# Shaping a minibinder against adenylate kinase

The target is adenylate kinase from unclassified Bacteroidota: MLNIIMFGPPGSGKGTQSKKITEQFGFKHLSTGDMLRFEMDQKTELGEKIRTGMDNGEYVSDKLAIQLIKKSIQKNRDKEGFVFDGFPRTKDQAKALDILLEEMHYDISILLALKVPESVLIKRLNERAKISGRGEDQGVEVIKKRLGIYNSKTKPVMDYYKAKNKLRLISGVGSVDDIFYHIHEEIVSLKIK

The starting design is a 63-residue, three-helix minibinder: EEYEEIEEMYFMLLDMDLEEEEWEQLFELYERFEEEGTEEAFEEFRELVLRLFRKYFMGESEQ

The predicted pose of the binder on its target:
Amino acid sequence: MLNIIMFGPPGSGKGTQSKKITEQFGFKHLSTGDMLRFEMDQKTELGEKIRTGMDNGEYVSDKLAIQLIKKSIQKNRDKEGFVFDGFPRTKDQAKALDILLEEMHYDISILLALKVPESVLIKRLNERAKISGRGEDQGVEVIKKRLGIYNSKTKPVMDYYKAKNKLRLISGVGSVDDIFYHIHEEIVSLKIK
Amino acid sequence: EEYEEIEEMYFMLLDMDLEEEEWEQLFELYERFEEEGTEEAFEEFRELVLRLFRKYFMGESEQ
């Protein structure tokens, strides 16, 4: 089983590449946003606890993301691997994820981080807003702040996996297929073991 | 802590396509909380984060 963390700033194409990985290799895509929405839509015990906490103005448990991930892994043990999207977001979450996976006799195989120049991200985010029919572009300063916060929050996680020789930077510039070729080669090299 | 949980929700919102006014409000309240450090500034930030989280992750309308 291969477990991959996908990192990429807003506008990097992370979601598109994650989807191609799941289709090509038979992996399960684990997006914390989608998992949260699924639990609440299905009115599971966990989803109802989250909803009740939010309705009462209480904060969500500091272990919420780990609980969602654990549940999803248990339901999808027959998959060839997992693509983690939007988690971990902190060094403490990365450590907690490693502990959870070790208990299940798995580990994180690699963190793949899409690297895209800021100017390219700004263009992509404004183009996405036009296609979505919003009618207004985001201001450049708003986009720069989003990217700055993303970079500052993700750096400790990337450093954590870099220290374990589990970080790979992949250029996010080029066609979808060109970028995926490099991702594909990284995943194939992991499977040869 | 409660600050860590709200900060996590804040970071999750960065992956969403919020409206420009929502981004501007969110960053303004975060910066005021960071600069002032008062409970009132935190509560304003917290309330906005929770409202946006409900809207974008729970599918609730702003009414």

On one side of the site, the target offers a largely nonpolar surface around Leu36, Met54 and Tyr59. Its Arg89 lies near the binder's first helix. On the other side, a target helix mixes nonpolar Val142 and Ile149 with basic Lys145, Arg146 and Lys153.

All structures and binding outcomes here come from computation, not measurement. Each trial changes binder residues in the reference, the best design so far, and is judged against it.

## The first helix and its neighbors

Trial 1 puts phenylalanine in place of Glu8 in helix 1 and isoleucine in place of Phe27 in helix 2. The pair is expected to help and becomes the reference. Glu8 forms a salt bridge with target Arg89, whereas the new ring settles among target Val60, Ser61, Ala65, Phe87 and Gln93. Binder Asp15 takes over the bridge, and the smaller Ile27 retains only target Lys145. Filling a mostly nonpolar pocket plausibly drives the gain, though neither change is tested alone.

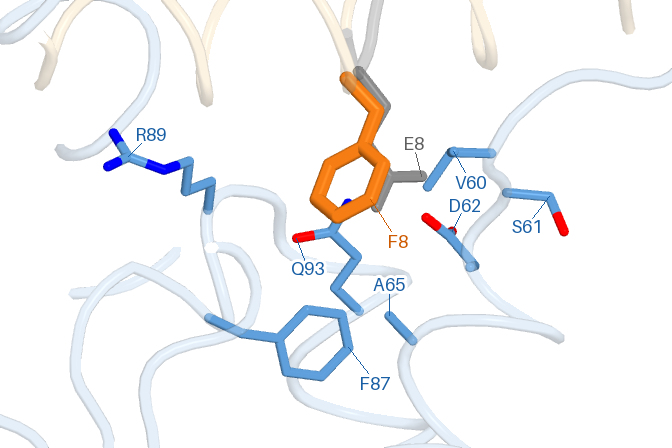
Phenylalanine (orange) in place of binder Glu8 (gray), with target residues including Val60, Phe87 and Arg89 in blue. These views use one predicted model apiece and draw its polar contacts as dashes; some don't hold up in repeat predictions, and the text doesn't count them.

Trial 2 tries tyrosine in place of Phe8 and serine in place of Met9. This is computed to be unfavorable, and the reference stands. The variant cannot be placed reliably on the target, so its contacts are unknown. Tyrosine's hydroxyl may suit the pocket poorly, or serine may be too short and polar to cover target Met54, Tyr59 and Val60 as Met9 does.

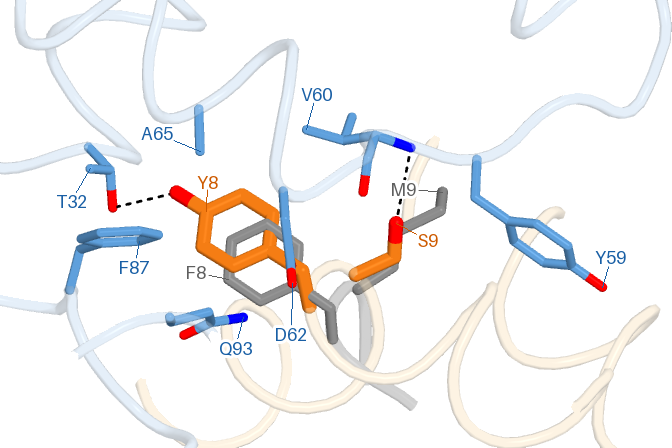
Tyrosine and serine in place of binder Phe8 and Met9, near target Tyr59, Val60 and Phe87.

Trial 3 has valine in place of Leu14 in helix 1 and methionine in place of Leu50 in helix 3. They are expected to make little difference, and neither is kept. Position 14 only grazes the target either way. Met50 keeps leucine's contact with target Tyr59 and adds Met54, but losses elsewhere, including binder Tyr10 against target Ile149, may offset that.

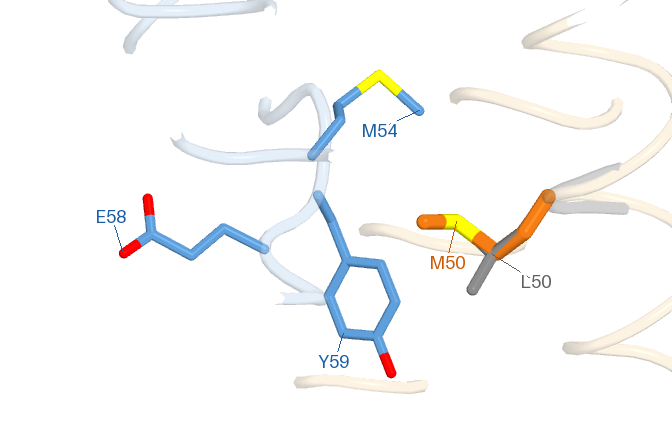
Methionine in place of binder Leu50, beside target Met54 and Tyr59.

In trial 4, helix 1 takes arginine in place of Ile6 and aspartate in place of Phe11. The changes are expected to hurt and are dropped. In the reference, Ile6 rests on target Tyr59, and Phe11 on target Arg89 and Lys153; no dependable arrangement emerges for the variant. Aspartate might seem a natural partner for those basic residues, but their long carbon stems may prefer nonpolar cover. Arg6 could also be responsible.

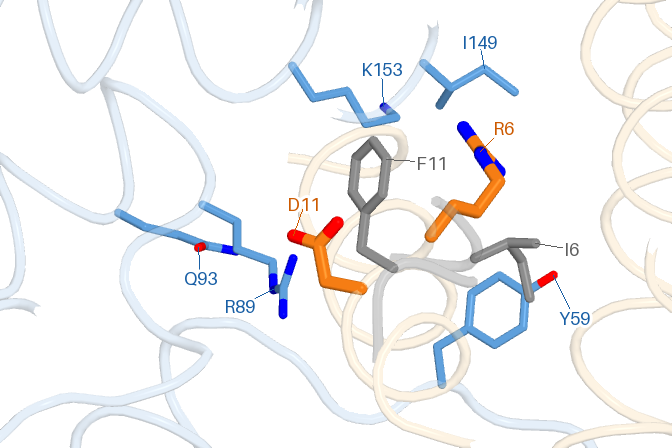
Aspartate and arginine in place of binder Phe11 and Ile6, with target Tyr59, Arg89 and Lys153.

Trial 5 sets leucine in place of Met9 and, in helix 3, valine in place of Phe53. The result is computed to be unfavorable, so both old residues stay. Between them they cover target Leu36, Met54, Tyr59 and Val60. The variant's binding mode is uncertain, but shorter, branched side chains may fail to span this patch despite being nonpolar.

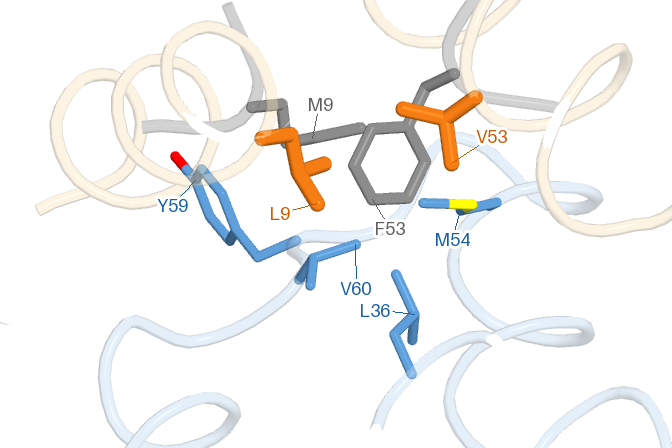
Leucine and valine in place of binder Met9 and Phe53, facing target Leu36, Met54, Tyr59 and Val60.

## Around target Arg37 and Lys153

Trial 6 introduces leucine in place of Phe11 and, in helix 3, isoleucine in place of Phe57. Together they are expected to help, and both are carried forward. Leu11 preserves the packing on target Arg89 and Lys153 and adds a backbone hydrogen bond to Arg89. Ile57 trades the ring's contacts with target Gly33, Leu36 and Arg37 for a backbone hydrogen bond to Arg37. Smaller side chains may let the main chain seat better.

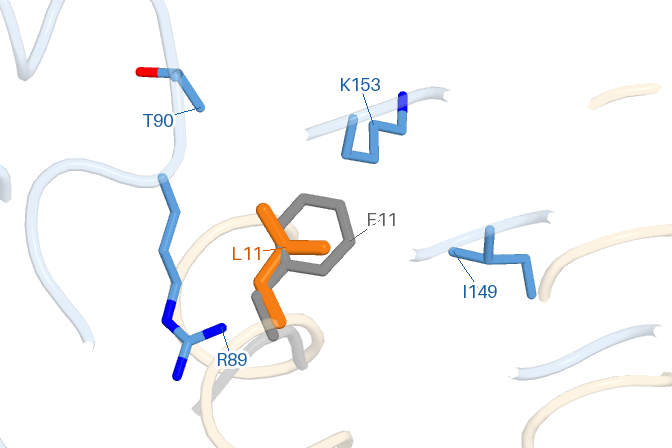
Leucine in place of binder Phe11, near target Arg89 and Lys153.

Trial 7 combines phenylalanine in place of Tyr10, alanine in place of loop residue Met16, and leucine in place of Met58 in helix 3. The set is computed to be favorable and becomes the reference. Position 10 still touches target Ile149, and position 16 keeps its backbone hydrogen bond to target Arg146, which needs no long side chain. Leu58 adds target Leu36 to Met40 and Met54. That broader nonpolar contact may contribute, but the credit cannot be divided.

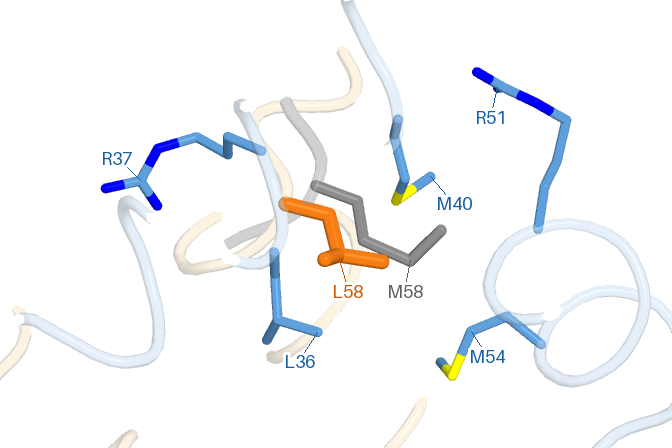
Leucine in place of binder Met58, among target Leu36, Met40 and Met54.

Trial 8 uses lysine in place of Tyr3 in helix 1 and tyrosine in place of Ile27. This is expected to hurt, leaving the reference unchanged. Lys3 loses tyrosine's hydrogen bond to target Lys153 and finds no lasting partner. Tyr27 spreads beyond target Lys145 onto Val142, Arg146 and Ile149. The lost bond may outweigh this packing, or the ring may fit awkwardly: more contact need not mean a better design.

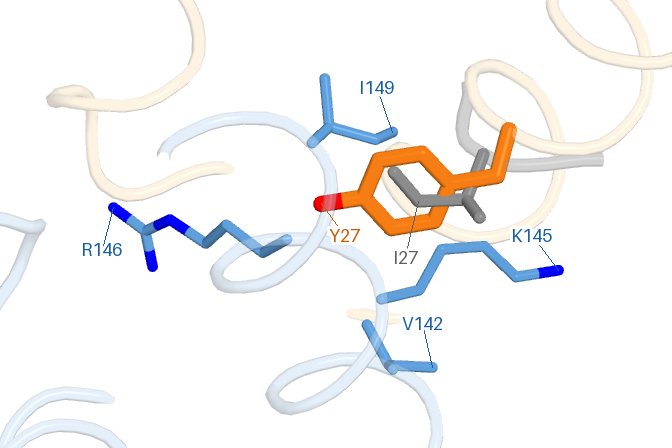
Tyrosine in place of binder Ile27, against target Val142, Lys145, Arg146 and Ile149.

## The target's Tyr59 loop

Trial 9 puts aspartate in place of Glu5 in helix 1 and valine in place of Leu50. The combination is computed to be favorable and is kept. Both positions retain target Tyr59, while Asp5 adds target Val60 and Ser61, and Val50 adds target Met54. Shorter side chains may let this loop nestle closer. Met50 also reaches Met54 in trial 3 without a net gain, so that contact alone is a weak explanation.

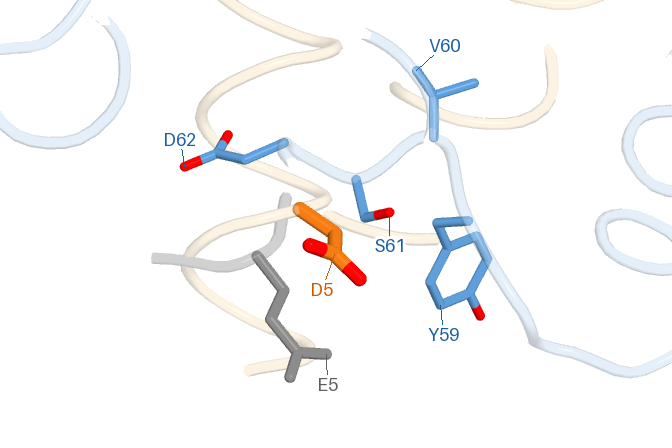
Aspartate in place of binder Glu5, alongside target Tyr59, Val60 and Ser61.

Trial 10 tests phenylalanine in place of Ile6 and glutamine in place of Ile57. These are expected to hurt and are set aside. Phe6 still meets only target Tyr59, and Gln57 still hydrogen-bonds to target Arg37. However, binder Glu2 loses Tyr59, and binder Asp5 leaves target Val60 and lies near target Asp62. Looser loop packing and repulsion between the acids may explain the decline.

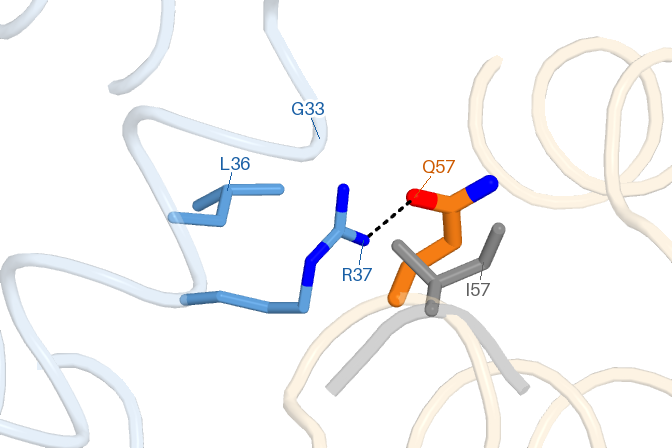
Glutamine in place of binder Ile57, near target Gly33, Leu36 and Arg37.

## The target's Val142 and Leu36 surfaces

Trial 11 brings glutamate in place of Ala16 and, in helix 2, leucine in place of Glu20. The effect is computed to be roughly neutral, and the reference stays. Glu16 keeps the backbone bond to target Arg146 and adds a salt bridge to target Arg37. Leu20 gives up a bridge to target Arg134 to lean on Val142. Gains and losses may simply cancel.

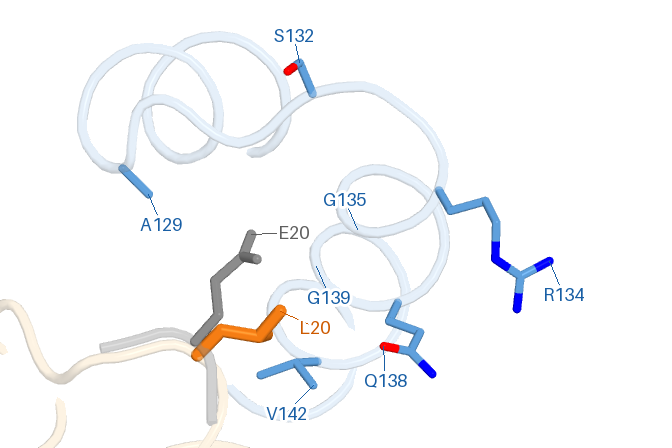
Leucine in place of binder Glu20, with target Arg134, Gly139 and Val142.

Trial 12 gives helix 1 phenylalanine in place of Glu2, isoleucine in place of Met9 and tryptophan in place of Met12. The trio is expected to hurt severely and is discarded. Phe2 loses target Tyr59, while Ile9 loses target Met54 and Val60. Trp12 gains packing and hydrogen bonds around target Thr32, but both it and binder Phe8 lose target Arg89. The bulky ring may unsettle its neighbors, compounding the loss of methionine's reach at position 9.

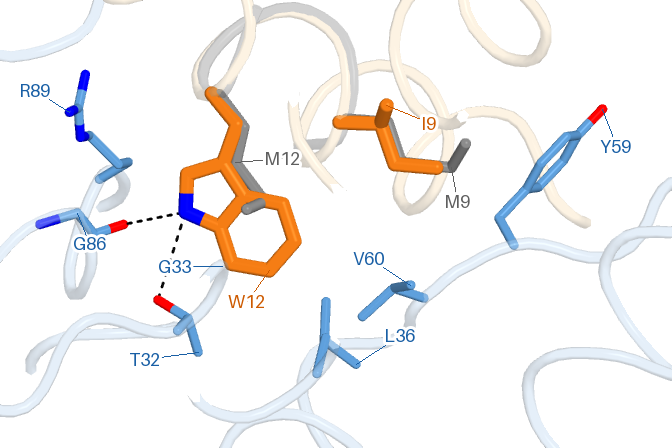
Tryptophan and isoleucine in place of binder Met12 and Met9, near target Thr32, Val60 and Arg89.

Trial 13 takes serine in place of Glu24 in helix 2, isoleucine in place of Phe53 and tyrosine in place of Leu58. Computed to be unfavorable, they go no further. Position 24, previously just brushing target Val142, hydrogen-bonds to target Arg134, and Tyr58 extends to target Ile50, Met54 and Val60. Yet Ile53 loses the ring's hold on target Leu36, Met54 and Val60, and binder Met9 slips off Met54. The new contacts apparently cannot compensate.

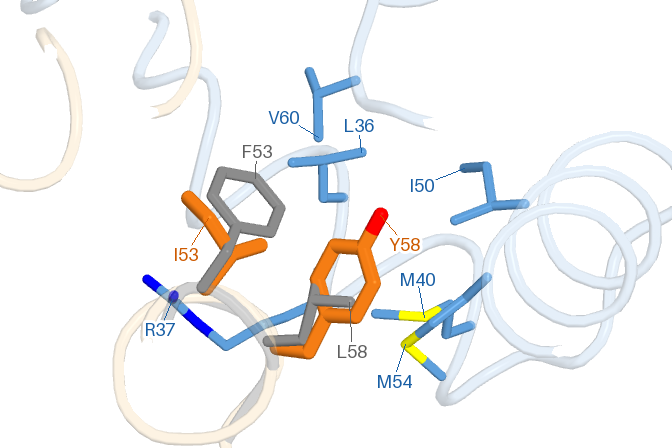
Tyrosine and isoleucine in place of binder Leu58 and Phe53, with target Leu36, Met40, Met54 and Val60.

Trial 14 pairs leucine in place of Glu20 with histidine in place of Trp23, both in helix 2. This is expected to help and becomes the reference. Leu20 exchanges the bridge to target Arg134 for packing against Gly139 and Val142, while His23 rests on target Arg146 as tryptophan does. Since Leu20 brings no net gain in trial 11, either the smaller His23 contributes here or Glu16 masks a benefit there.

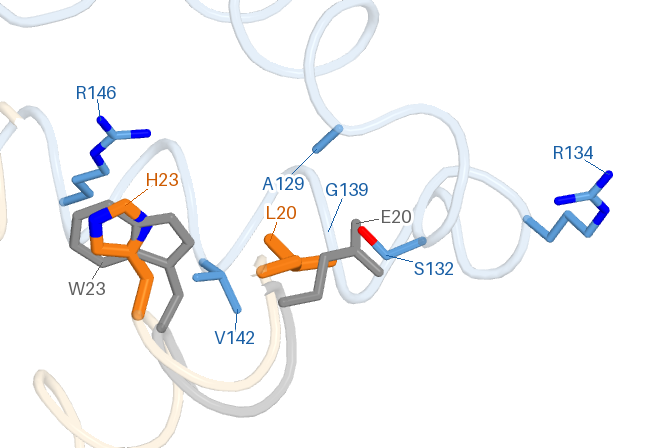
Leucine and histidine in place of binder Glu20 and Trp23, beside target Gly139, Val142 and Arg146.

Trial 15 has serine in place of Asp5 and phenylalanine in place of Ile27. The pair is computed to be unfavorable and is not kept. Ser5 trades packing on target Val60 and Ser61 for a hydrogen bond to Val60's backbone. Phe27 adds target Val142, but binder Glu7 loses packing on target Lys153, and binder Glu4 approaches the like-charged target Asp62. As in trial 8, a ring at position 27 accompanies a decline, though its own role is not isolated.

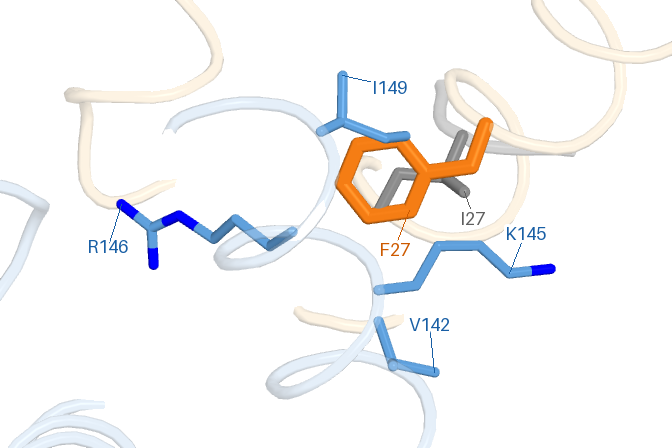
Phenylalanine in place of binder Ile27, facing target Val142, Lys145, Arg146 and Ile149.

## The whole interface

The best design comes from trial 14 and is predicted to be far better than the start, with a confidently modelled interface: EEYEDIEFMFLMLLDADLELEEHEQLIELYERFEEEGTEEAFEEFRELVVRLFRKYILGESEQ

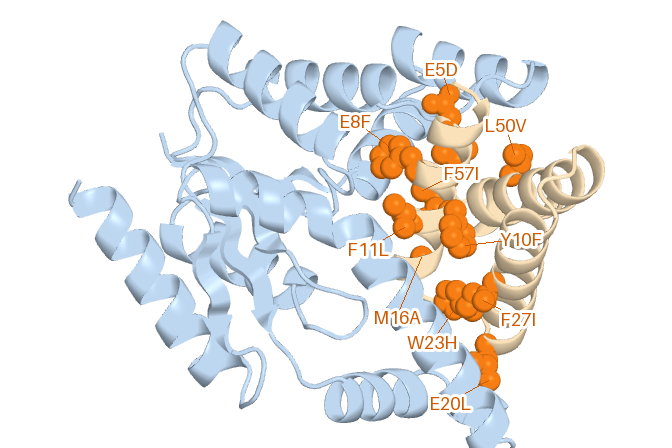
The final complex, with the target pale blue, the binder pale orange and side chains that differ from the start as orange spheres.

The predictions favor a nonpolar face on binder helix 1: phenylalanine at 8 for the target's Val60 and Phe87 pocket, flexible methionines at 9 and 12, and leucine at 11 along target Arg89 and Lys153. A short aspartate at 5 suits the target's Tyr59 loop. In helix 3, they favor phenylalanine at 53 and aliphatic residues at 50, 57 and 58; in helix 2, leucine at 20 with histidine at 23, and isoleucine at 27. Binder Asp15, Asp17 and Glu31 meet basic target residues, although no trial varies them.

Because the changes come in groups, the cautions are tentative. The predictions lean against charges at binder positions 6 and 11, polar groups at 8, shorter side chains at 9 and 53, and bulky rings at 12 and 27, even when those rings touch more of the target.